Biochemist: The target is a Crinkler effector protein N-terminal domain-containing protein from Rhizophagus irregularis: MLGCFVVGKDKVFIIETDRIKTISQLRNSIKVYKKNVFKTFDANQITLWKVDIPVMKKLKINTDTNIAQNFGAVKLKEDFDTIEEYFGTNPTAKHIHVIVYLLLPDTTVSKSK

The starting antibody Fv, numbered sequentially along its heavy (HC) and light (LC) chains, is: VH: EVQLLESGGGLVQPGGSLRLTCATSGFTSFNSVLSWVRQAPGKGLEWVSSYIEINGKTYYADSVKGRFTISRDNSKSTLSLHMNSLRAEDSALYFCAKGSLLVDLGGAFQSWGQGTLVTVSS VL: DIQMTQSPSTLSASVGDRVTITCRASQSISSYLAWYQQKPGKAPKLLIYTASNLKSGVPSRFSGSGSGTEFTLTISSLQPDDFATYYCQHYSSNPYTFGQGTKVEIK

Folding the sequences together gives this model.
Amino acid sequence: MLGCFVVGKDKVFIIETDRIKTISQLRNSIKVYKKNVFKTFDANQITLWKVDIPVMKKLKINTDTNIAQNFGAVKLKEDFDTIEEYFGTNPTAKHIHVIVYLLLPDTTVSKSK
Amino acid sequence: EVQLLESGGGLVQPGGSLRLTCATSGFTSFNSVLSWVRQAPGKGLEWVSSYIEINGKTYYADSVKGRFTISRDNSKSTLSLHMNSLRAEDSALYFCAKGSLLVDLGGAFQSWGQGTLVTVSS
Amino acid sequence: DIQMTQSPSTLSASVGDRVTITCRASQSISSYLAWYQQKPGKAPKLLIYTASNLKSGVPSRFSGSGSGTEFTLTISSLQPDDFATYYCQHYSSNPYTFGQGTKVEIK
């Protein structure tokens, strides 16, 4: 089980990992679980960071928080990486393990080629 | 904790140039959008330009394209607006503002500086 | 470009009044709309983002509603600190345009 927290929201939610293996599958499970929030967005707008912090620490995470510096967060970059490679087989109970950012696509592309 | 402080405004003749600077601190957000927004005397707010921290992309209002250049120097914690070929209609109070790429906050400007005044007059 | 039209342009009210300001977009902006408060000589202050979400630290007497093309800012019981100019702004696409502003004055 992985505790997940979406920056800008107020609740931690749980993703069961017994049927999923890769970071790509984790991202899709988060999207499906939060269907009403992510329904109109692509999975590539969902950015995931590994942490290992008590659930109570969510009060110290806002949109400007440097989670890498403050909590040692590591970005989950590669879709083919396994959940086990990042979190092992026994993630700490009652912790946040995944910080989720939902980012807008680059919608102002007038200078882009 | 977020602080934005503009400087570099002044009086300039039409066709002249100015460089505005915004000192930035209190955030390390890879998801930040840094912007210039201006307000002509007695008028409303007008978005001018944005810099996207995560990818370095820049955007401009049509009214300033080709004349203004936004740039970011993270080592000096500054956002700059280089203004060339200035016109009377560019006279305004120029604010530095910080927003986010977060969907819920998007282009909304969460933090603002106090502004620096640019007057373009003969 | 998406045009944002606010109404009324000026509004006179007394302390304790319920105040409603309307913002209309020329085409759908979904819920990508913010409300700002600006006092003379000051920078704008974000009140509401994504049409209805109150920014942290903003009093609960402020609320926002709407989606698509019609949006409303409501102050349930006007306080002395609320006399200011209010702006809506969309951020659904470039350029990010503002409404012309609504000045709320003491009656």

Structural biologist: Every structure and binding outcome here is predicted rather than measured.

Biochemist: HC Phe30 rests on target Trp49 and Tyr101, while HC Tyr59 contacts target Thr108 and Val109, hydrogen-bonding to the threonine's backbone. How would HC F30N/Y59D change the interaction?

Structural biologist: It is predicted to weaken it, so the starting design remains the baseline. No reliable pose emerges. Small polar side chains probably cannot cover what the rings cover, though either replacement could be responsible.

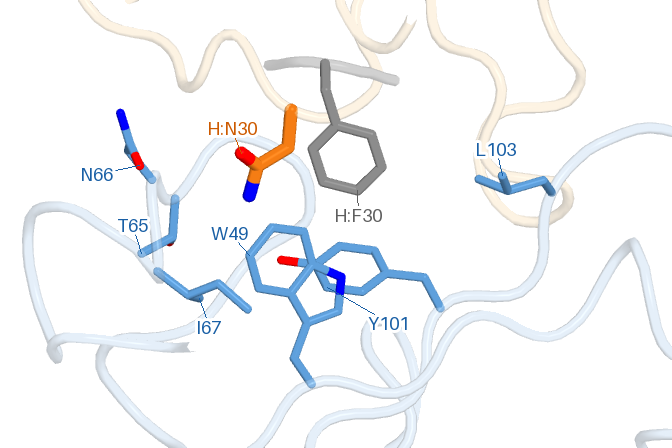
HC F30N near target Trp49 and Tyr101, with the old side chain gray, the new one orange and target residues blue. Each close-up shows one of several predicted models, with close polar atoms joined by dashes; only those that persist from model to model count as bonds in the text.

Biochemist: HC Asn31 grazes target Thr63, Tyr101 and Leu103, HC Lys57 salt-bridges target Asp106, and HC Leu101 shares a backbone hydrogen bond with target Leu104. Should HC N31T/K57R/L101N go into affinity maturation?

Structural biologist: Yes, it seems to boost predicted binding, and becomes the baseline. HC Thr31 hydrogen-bonds to the target's Thr63 backbone and packs against its Tyr101, while the other two preserve their predecessors' bonds. The threonine's closer fit may explain the gain, but its effect isn't isolated.

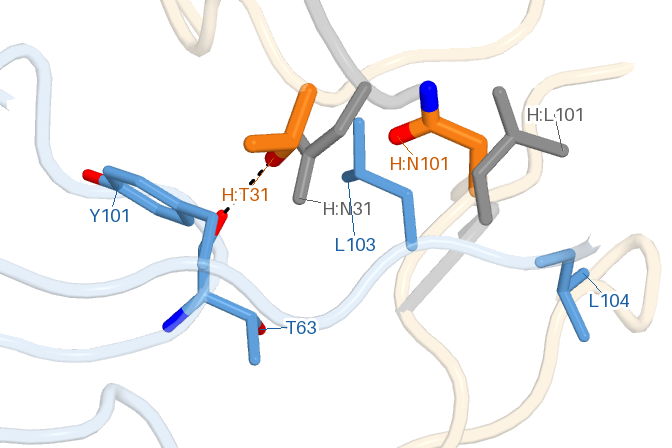
HC L101N and N31T near target Thr63, Tyr101, Leu103 and Leu104.

Biochemist: LC Ser92, in CDR-L3, has no stable contact with the target. If I order LC S92F, should I expect better or worse binding?

Structural biologist: Neither; predicted binding is about the same, and the baseline stands. The phenylalanine finds no lasting partner either, so its hydrophobic surface presumably goes unused.

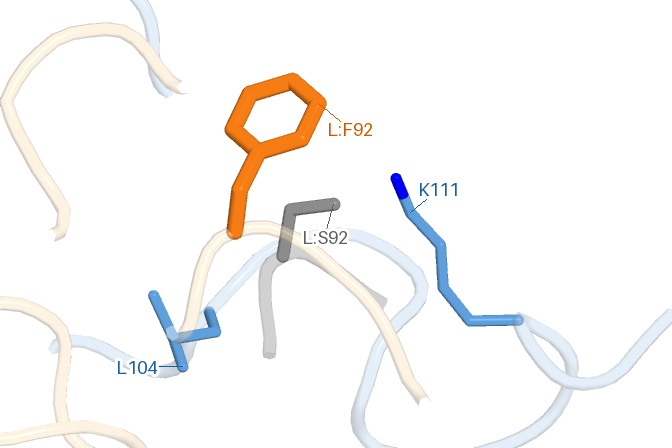
LC S92F with target Leu104 and Lys111.

Biochemist: In CDR-H3, HC Lys98 salt-bridges target Asp64. HC Val103 nestles against target Phe41, Leu102, Leu103 and Leu104, bonding backbone to backbone with that Leu102. What would HC K98N/V103L do?

Structural biologist: It would weaken modelled binding, so we leave it out. The pose moves and the salt bridge disappears. HC Leu103 keeps the backbone bond but loses target Phe41 and Leu103. Both the missing charge and the altered shape could contribute.

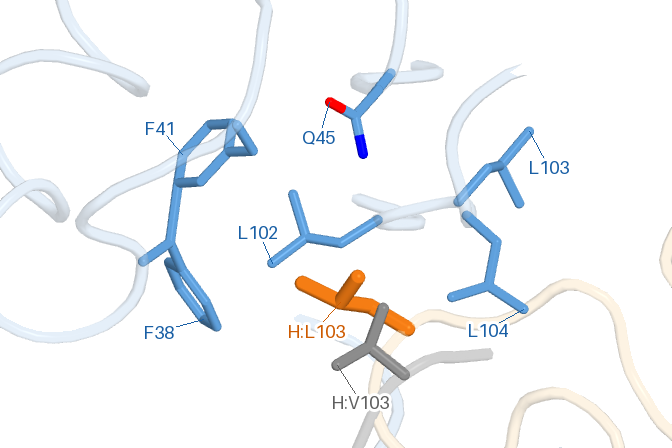
HC V103L near target Phe41, Leu102, Leu103 and Leu104.

Biochemist: Given that same packing and backbone bond at HC Val103, should HC V103P go into maturation?

Structural biologist: No, it is predicted to undermine binding severely, and gives no dependable pose. Proline lacks an amide hydrogen and restricts the backbone, which probably disrupts pairing with the target's strand at Leu102.

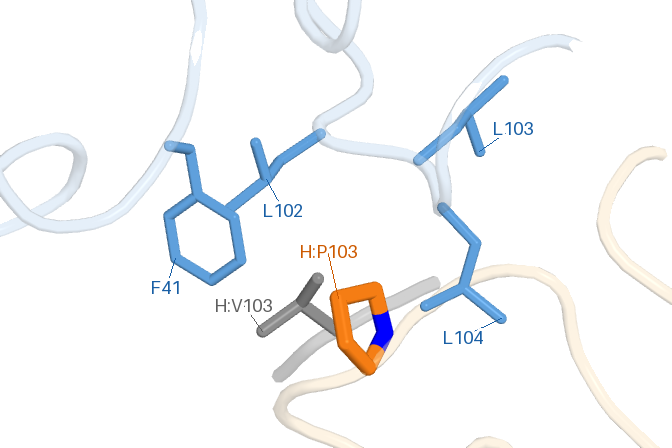
HC V103P near target Phe41, Leu102, Leu103 and Leu104.

Biochemist: HC Tyr59 now leans on target Thr107, HC Asn101 bonds to the target's Leu104 backbone, and HC Asp104 salt-bridges target Lys9. Would HC Y59E/N101L/D104N bind better or worse?

Structural biologist: About equally in the prediction, so the baseline stays. HC Glu59 only brushes target Lys111, and the salt bridges to target Lys9 and Asp106 go. New contacts, from HC Thr28 to target Asn66 and HC Thr31 to target Leu103, may compensate. HC Leu101 keeps the backbone bond, which evidently accepts either side chain.

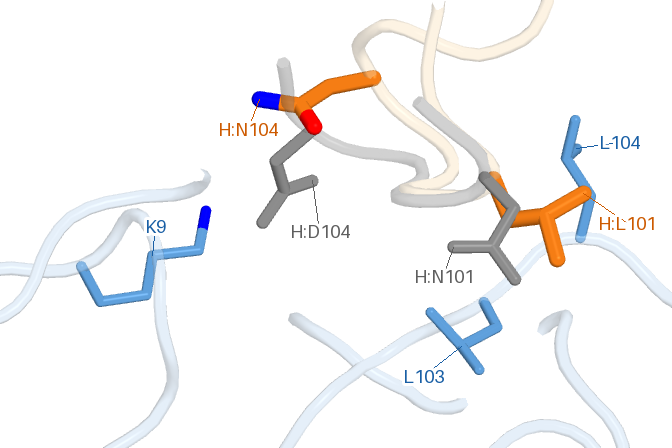
HC N101L and D104N near target Lys9, Leu103 and Leu104.

Biochemist: Back at LC Ser92, which holds nothing on the target, how would LC S92G affect the interaction?

Structural biologist: It likely wouldn't change predicted binding, and isn't kept. Glycine makes no steady contact either. With large and small residues equally tolerated, this position appears to lie outside the working interface.

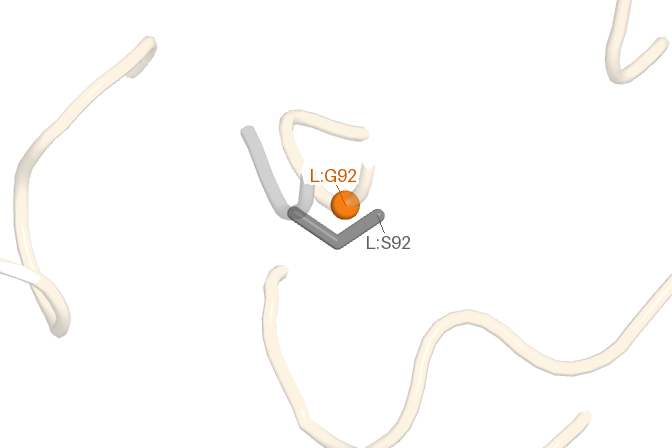
LC S92G, with the old binder laid onto the new pose and no target residue close enough to draw.

Biochemist: HC Ile54 skims target Leu103, HC Val103 sits in its hydrophobic patch, and LC Ser92 is free. Should HC I54L/V103L with LC S92F go forward?

Structural biologist: No, predicted binding suffers, and the pose is unresolved. LC S92F is neutral alone, so suspicion falls on the HC replacements. Both exchange a beta-branched side chain for leucine, possibly spoiling the fit or loop shape.

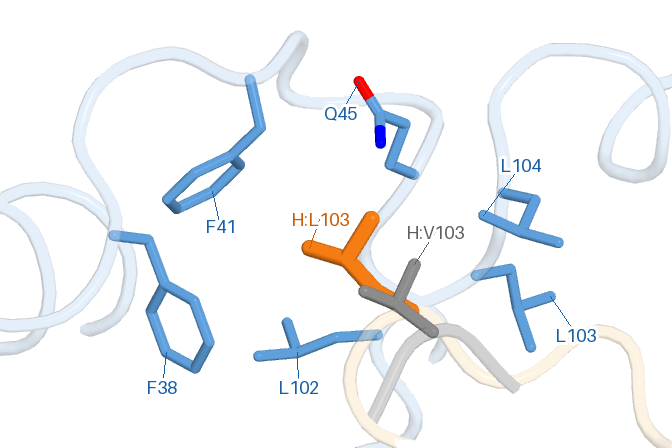
HC V103L near target Phe38, Phe41, Leu102 and Leu104.

Biochemist: LC Tyr91 lies against target Leu104. Is LC Y91G a better or worse one to order?

Structural biologist: Better; predicted binding improves, making this the baseline. Glycine hardly reaches target Leu104, and HC Arg57 loses its salt bridge. However, HC Ile52 now packs against target Thr107, while HC Asn55 and Tyr59 hydrogen-bond to the target backbone at Thr108 and Asp106, respectively. Removing the ring may let this target loop settle against CDR-H2.

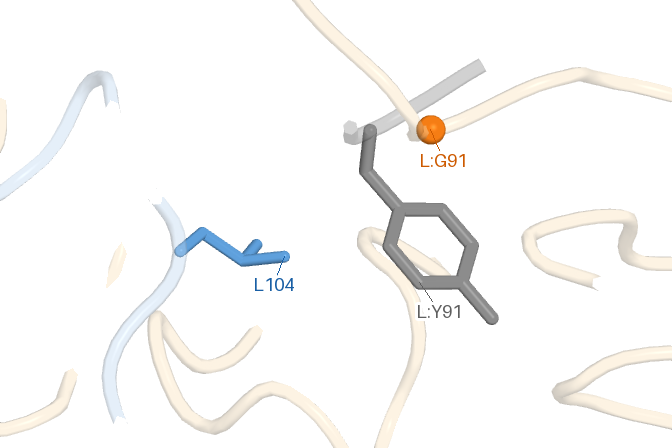
LC Y91G beside target Leu104.

Biochemist: HC Ser29 touches target Asp64, and HC Leu102 packs against target Thr63 and Tyr101. How would HC S29I/L102R change things?

Structural biologist: Probably very little, by the prediction, so it isn't adopted. HC Ile29 adds target Thr65, and HC Arg102 contacts target Val7 and Tyr101, its long aliphatic stem perhaps substituting for leucine. Losses at target Thr63 and Lys9 may cancel those gains.

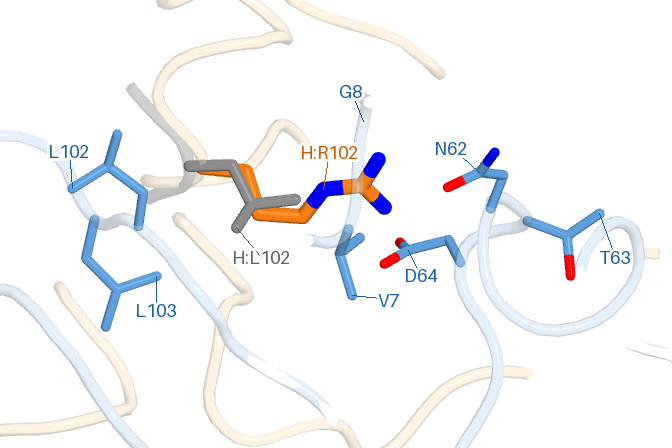
HC L102R near target Val7, Gly8 and Thr63.

Biochemist: HC Phe30 still covers target Trp49 and Tyr101, and HC Asp104 pairs with target Lys9. Should HC F30Y/D104I enter maturation?

Structural biologist: Yes, computed binding strengthens, and it becomes the baseline. HC Tyr30 retains both aromatic partners, and HC Ile104 packs against target Gly8, although HC Thr28 and Ser29 lose contacts. Nonpolar packing may be worth more than an exposed salt bridge, but the tyrosine could also contribute.

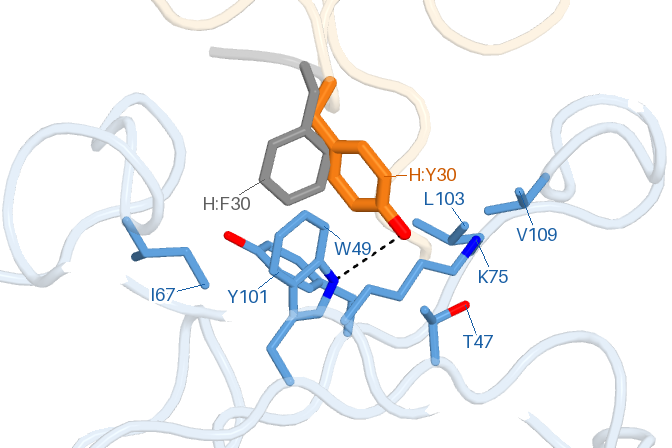
HC F30Y near target Thr47, Trp49, Lys75 and Tyr101.

Biochemist: HC Ile52 contacts target Thr107, HC Ile104 contacts target Gly8, and LC Ile29 has no regular partner. Would HC I52S/I104F with LC I29V bind better or worse?

Structural biologist: Neither, as modelled, so we keep the baseline. The pose shifts, and HC Phe104 spreads over target Val7, Gly8 and Thr63. HC Ser52 loses its contact, while LC Val29 makes none. Extra packing in one loop may offset less in another.

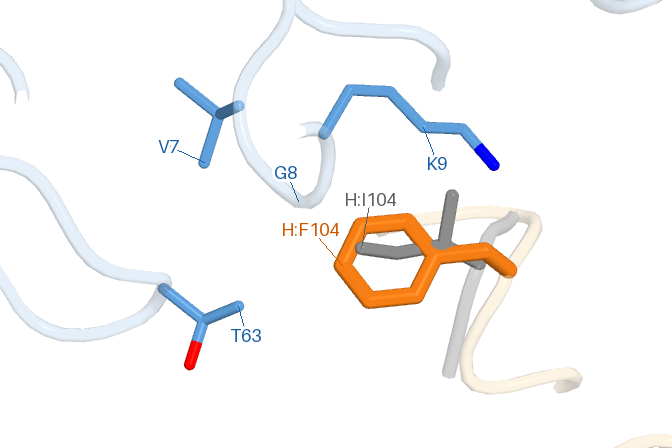
HC I104F near target Val7, Gly8, Lys9 and Thr63.

Biochemist: HC Phe27 rests on target Asp64, HC Tyr30 on target Trp49 and Tyr101, and HC Ile104 on target Gly8. What would HC F27L/Y30W/I104T do to the interaction?

Structural biologist: It is expected to weaken it, and is set aside. HC Trp30 adds target Leu103 and HC Thr104 still meets target Gly8, but HC Leu27 loses touch. That loss or threonine's polarity might matter; the contacts don't settle it.

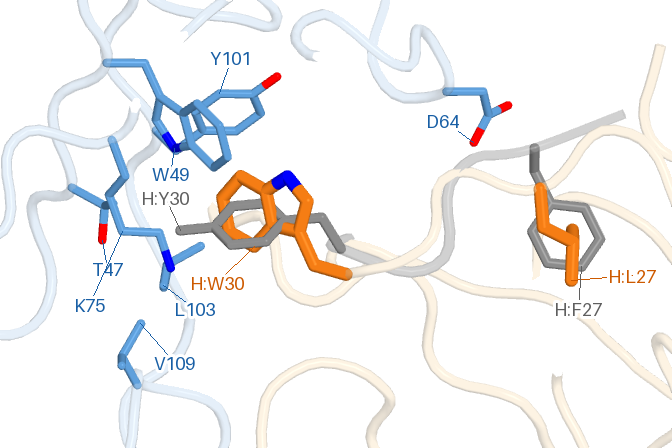
HC Y30W and F27L near target Trp49, Asp64, Tyr101 and Leu103.

Biochemist: With HC Tyr30 on those target rings and HC Lys98 paired with target Asp64, should HC Y30K/K98S go into maturation?

Structural biologist: No, predicted binding falls sharply. Neither new residue holds a steady contact. Giving up aromatic packing and a salt bridge together probably removes two anchors, though their shares can't be separated.

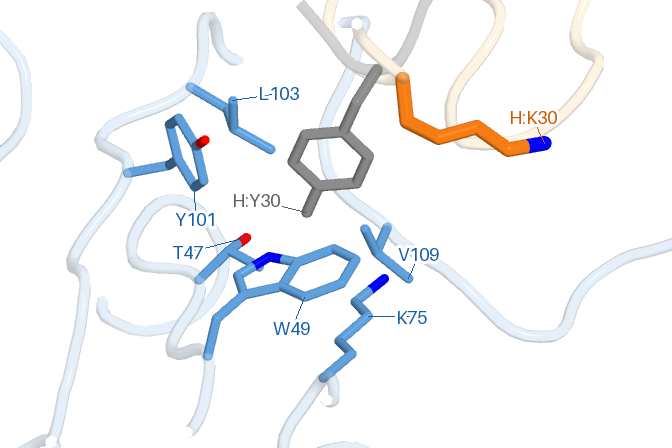
HC Y30K near target Trp49, Lys75 and Tyr101.

Biochemist: HC Ile54 packs against target Val109, HC Gln110 grazes target Thr63 and Asp64, and LC Asn94 has no stable partner. Is HC I54S/Q110R with LC N94G better or worse?

Structural biologist: Better; predicted binding rises, and this is the new baseline. HC Arg110 salt-bridges target Asp64, HC Ser54 lets go, and LC Gly94 brushes target Thr107 and Thr108. The pose shifts, bringing CDR-H1 onto target Asn66 and Thr47 while loosening the hold on Thr107. A second positive charge at target Asp64 plausibly helps, as might the reduced bulk elsewhere.

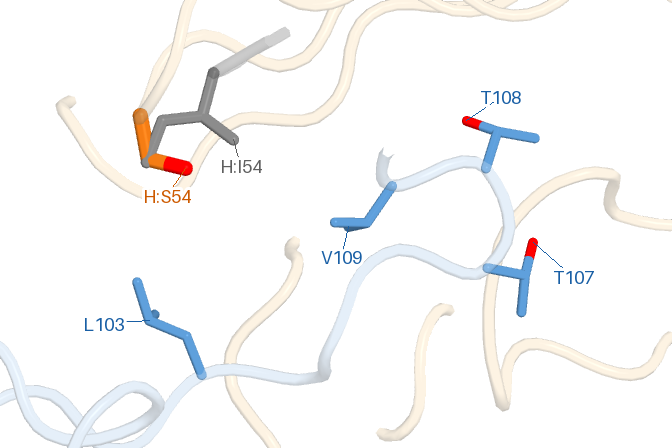
HC I54S near target Leu103, Thr107, Thr108 and Val109.

Biochemist: HC Leu102 sits against target Thr63 and Tyr101, and LC Gly91 just reaches target Leu104. How would HC L102D with LC G91N change the interaction?

Structural biologist: It would weaken it greatly in the prediction, so neither is kept. HC Asp102 retains target Thr63 but loses Tyr101, and LC Asn91 still makes only glancing contact. A short carboxylate is probably costly to bury where leucine and arginine fit, though the asparagine may share the blame.

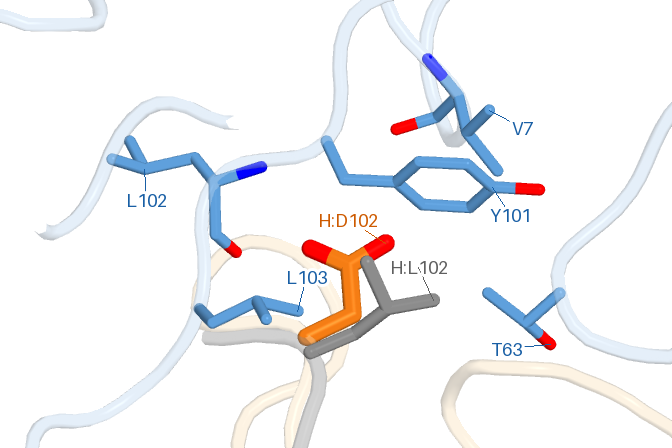
HC L102D near target Val7, Thr63 and Tyr101.

Biochemist: HC Tyr30 now spans target Thr47, Trp49, Lys75, Tyr101 and Leu103, and HC Val103 keeps its original partners. Should HC Y30Q/V103L go forward?

Structural biologist: No, it seems to reduce predicted binding. HC Gln30 holds only target Trp49, and HC Ser29 slips off target Asn66. HC Leu103 keeps all the valine's contacts, so the missing ring is the likelier cause.

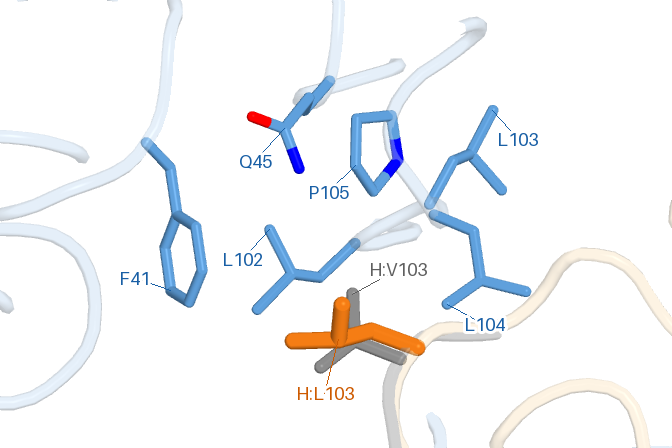
HC V103L near target Phe41, Gln45, Leu102 and Leu104.

Biochemist: Which design comes out best overall?

Structural biologist: It carries HC F30Y/N31T/I54S/K57R/L101N/D104I/Q110R and LC Y91G/N94G. It has a confidently modelled interface and is predicted to bind far better than the start: VH: EVQLLESGGGLVQPGGSLRLTCATSGFTSYTSVLSWVRQAPGKGLEWVSSYIESNGRTYYADSVKGRFTISRDNSKSTLSLHMNSLRAEDSALYFCAKGSNLVILGGAFRSWGQGTLVTVSS VL: DIQMTQSPSTLSASVGDRVTITCRASQSISSYLAWYQQKPGKAPKLLIYTASNLKSGVPSRFSGSGSGTEFTLTISSLQPDDFATYYCQHGSSGPYTFGQGTKVEIK

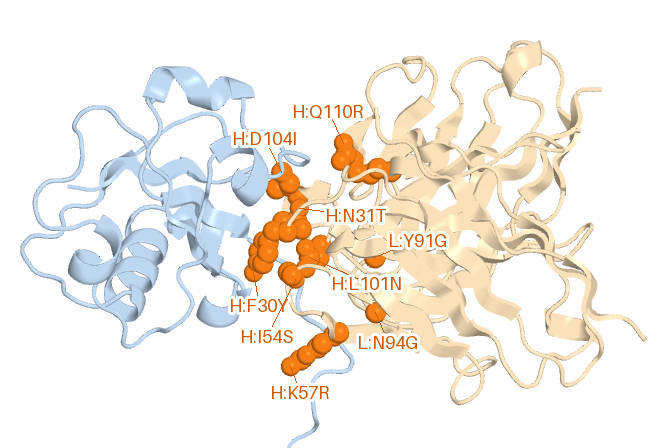
The final complex, with the target pale blue, the binder pale orange and side chains that differ from the start as orange spheres.

Biochemist: So what does this target want from a binder?

Structural biologist: The predictions favor an aromatic ring at HC 30, tyrosine in the best design, over target Trp49 and Tyr101, with HC Thr31 alongside. They favor backbone pairing from HC 101 and 103 to target Leu104 and Leu102, with valine at HC 103 packing against target Phe41. Nonpolar side chains at HC 102, 104 and 105 cover the area around target Thr63.

Around that core, HC Lys98 and Arg110 supply positive charge for target Asp64, and HC Asn55, Arg57 and Tyr59 engage target Asp106. In the light chain, LC Tyr32 rests on target Leu104, glycine beats tyrosine at LC 91, and LC 92 seems indifferent.

The clearest thing to avoid is proline at HC 103. The predictions also disfavor leucine there, nonaromatic polar residues at HC 30, aspartate at HC 102 and losing the charge at HC 98, although each of those appears only alongside other replacements.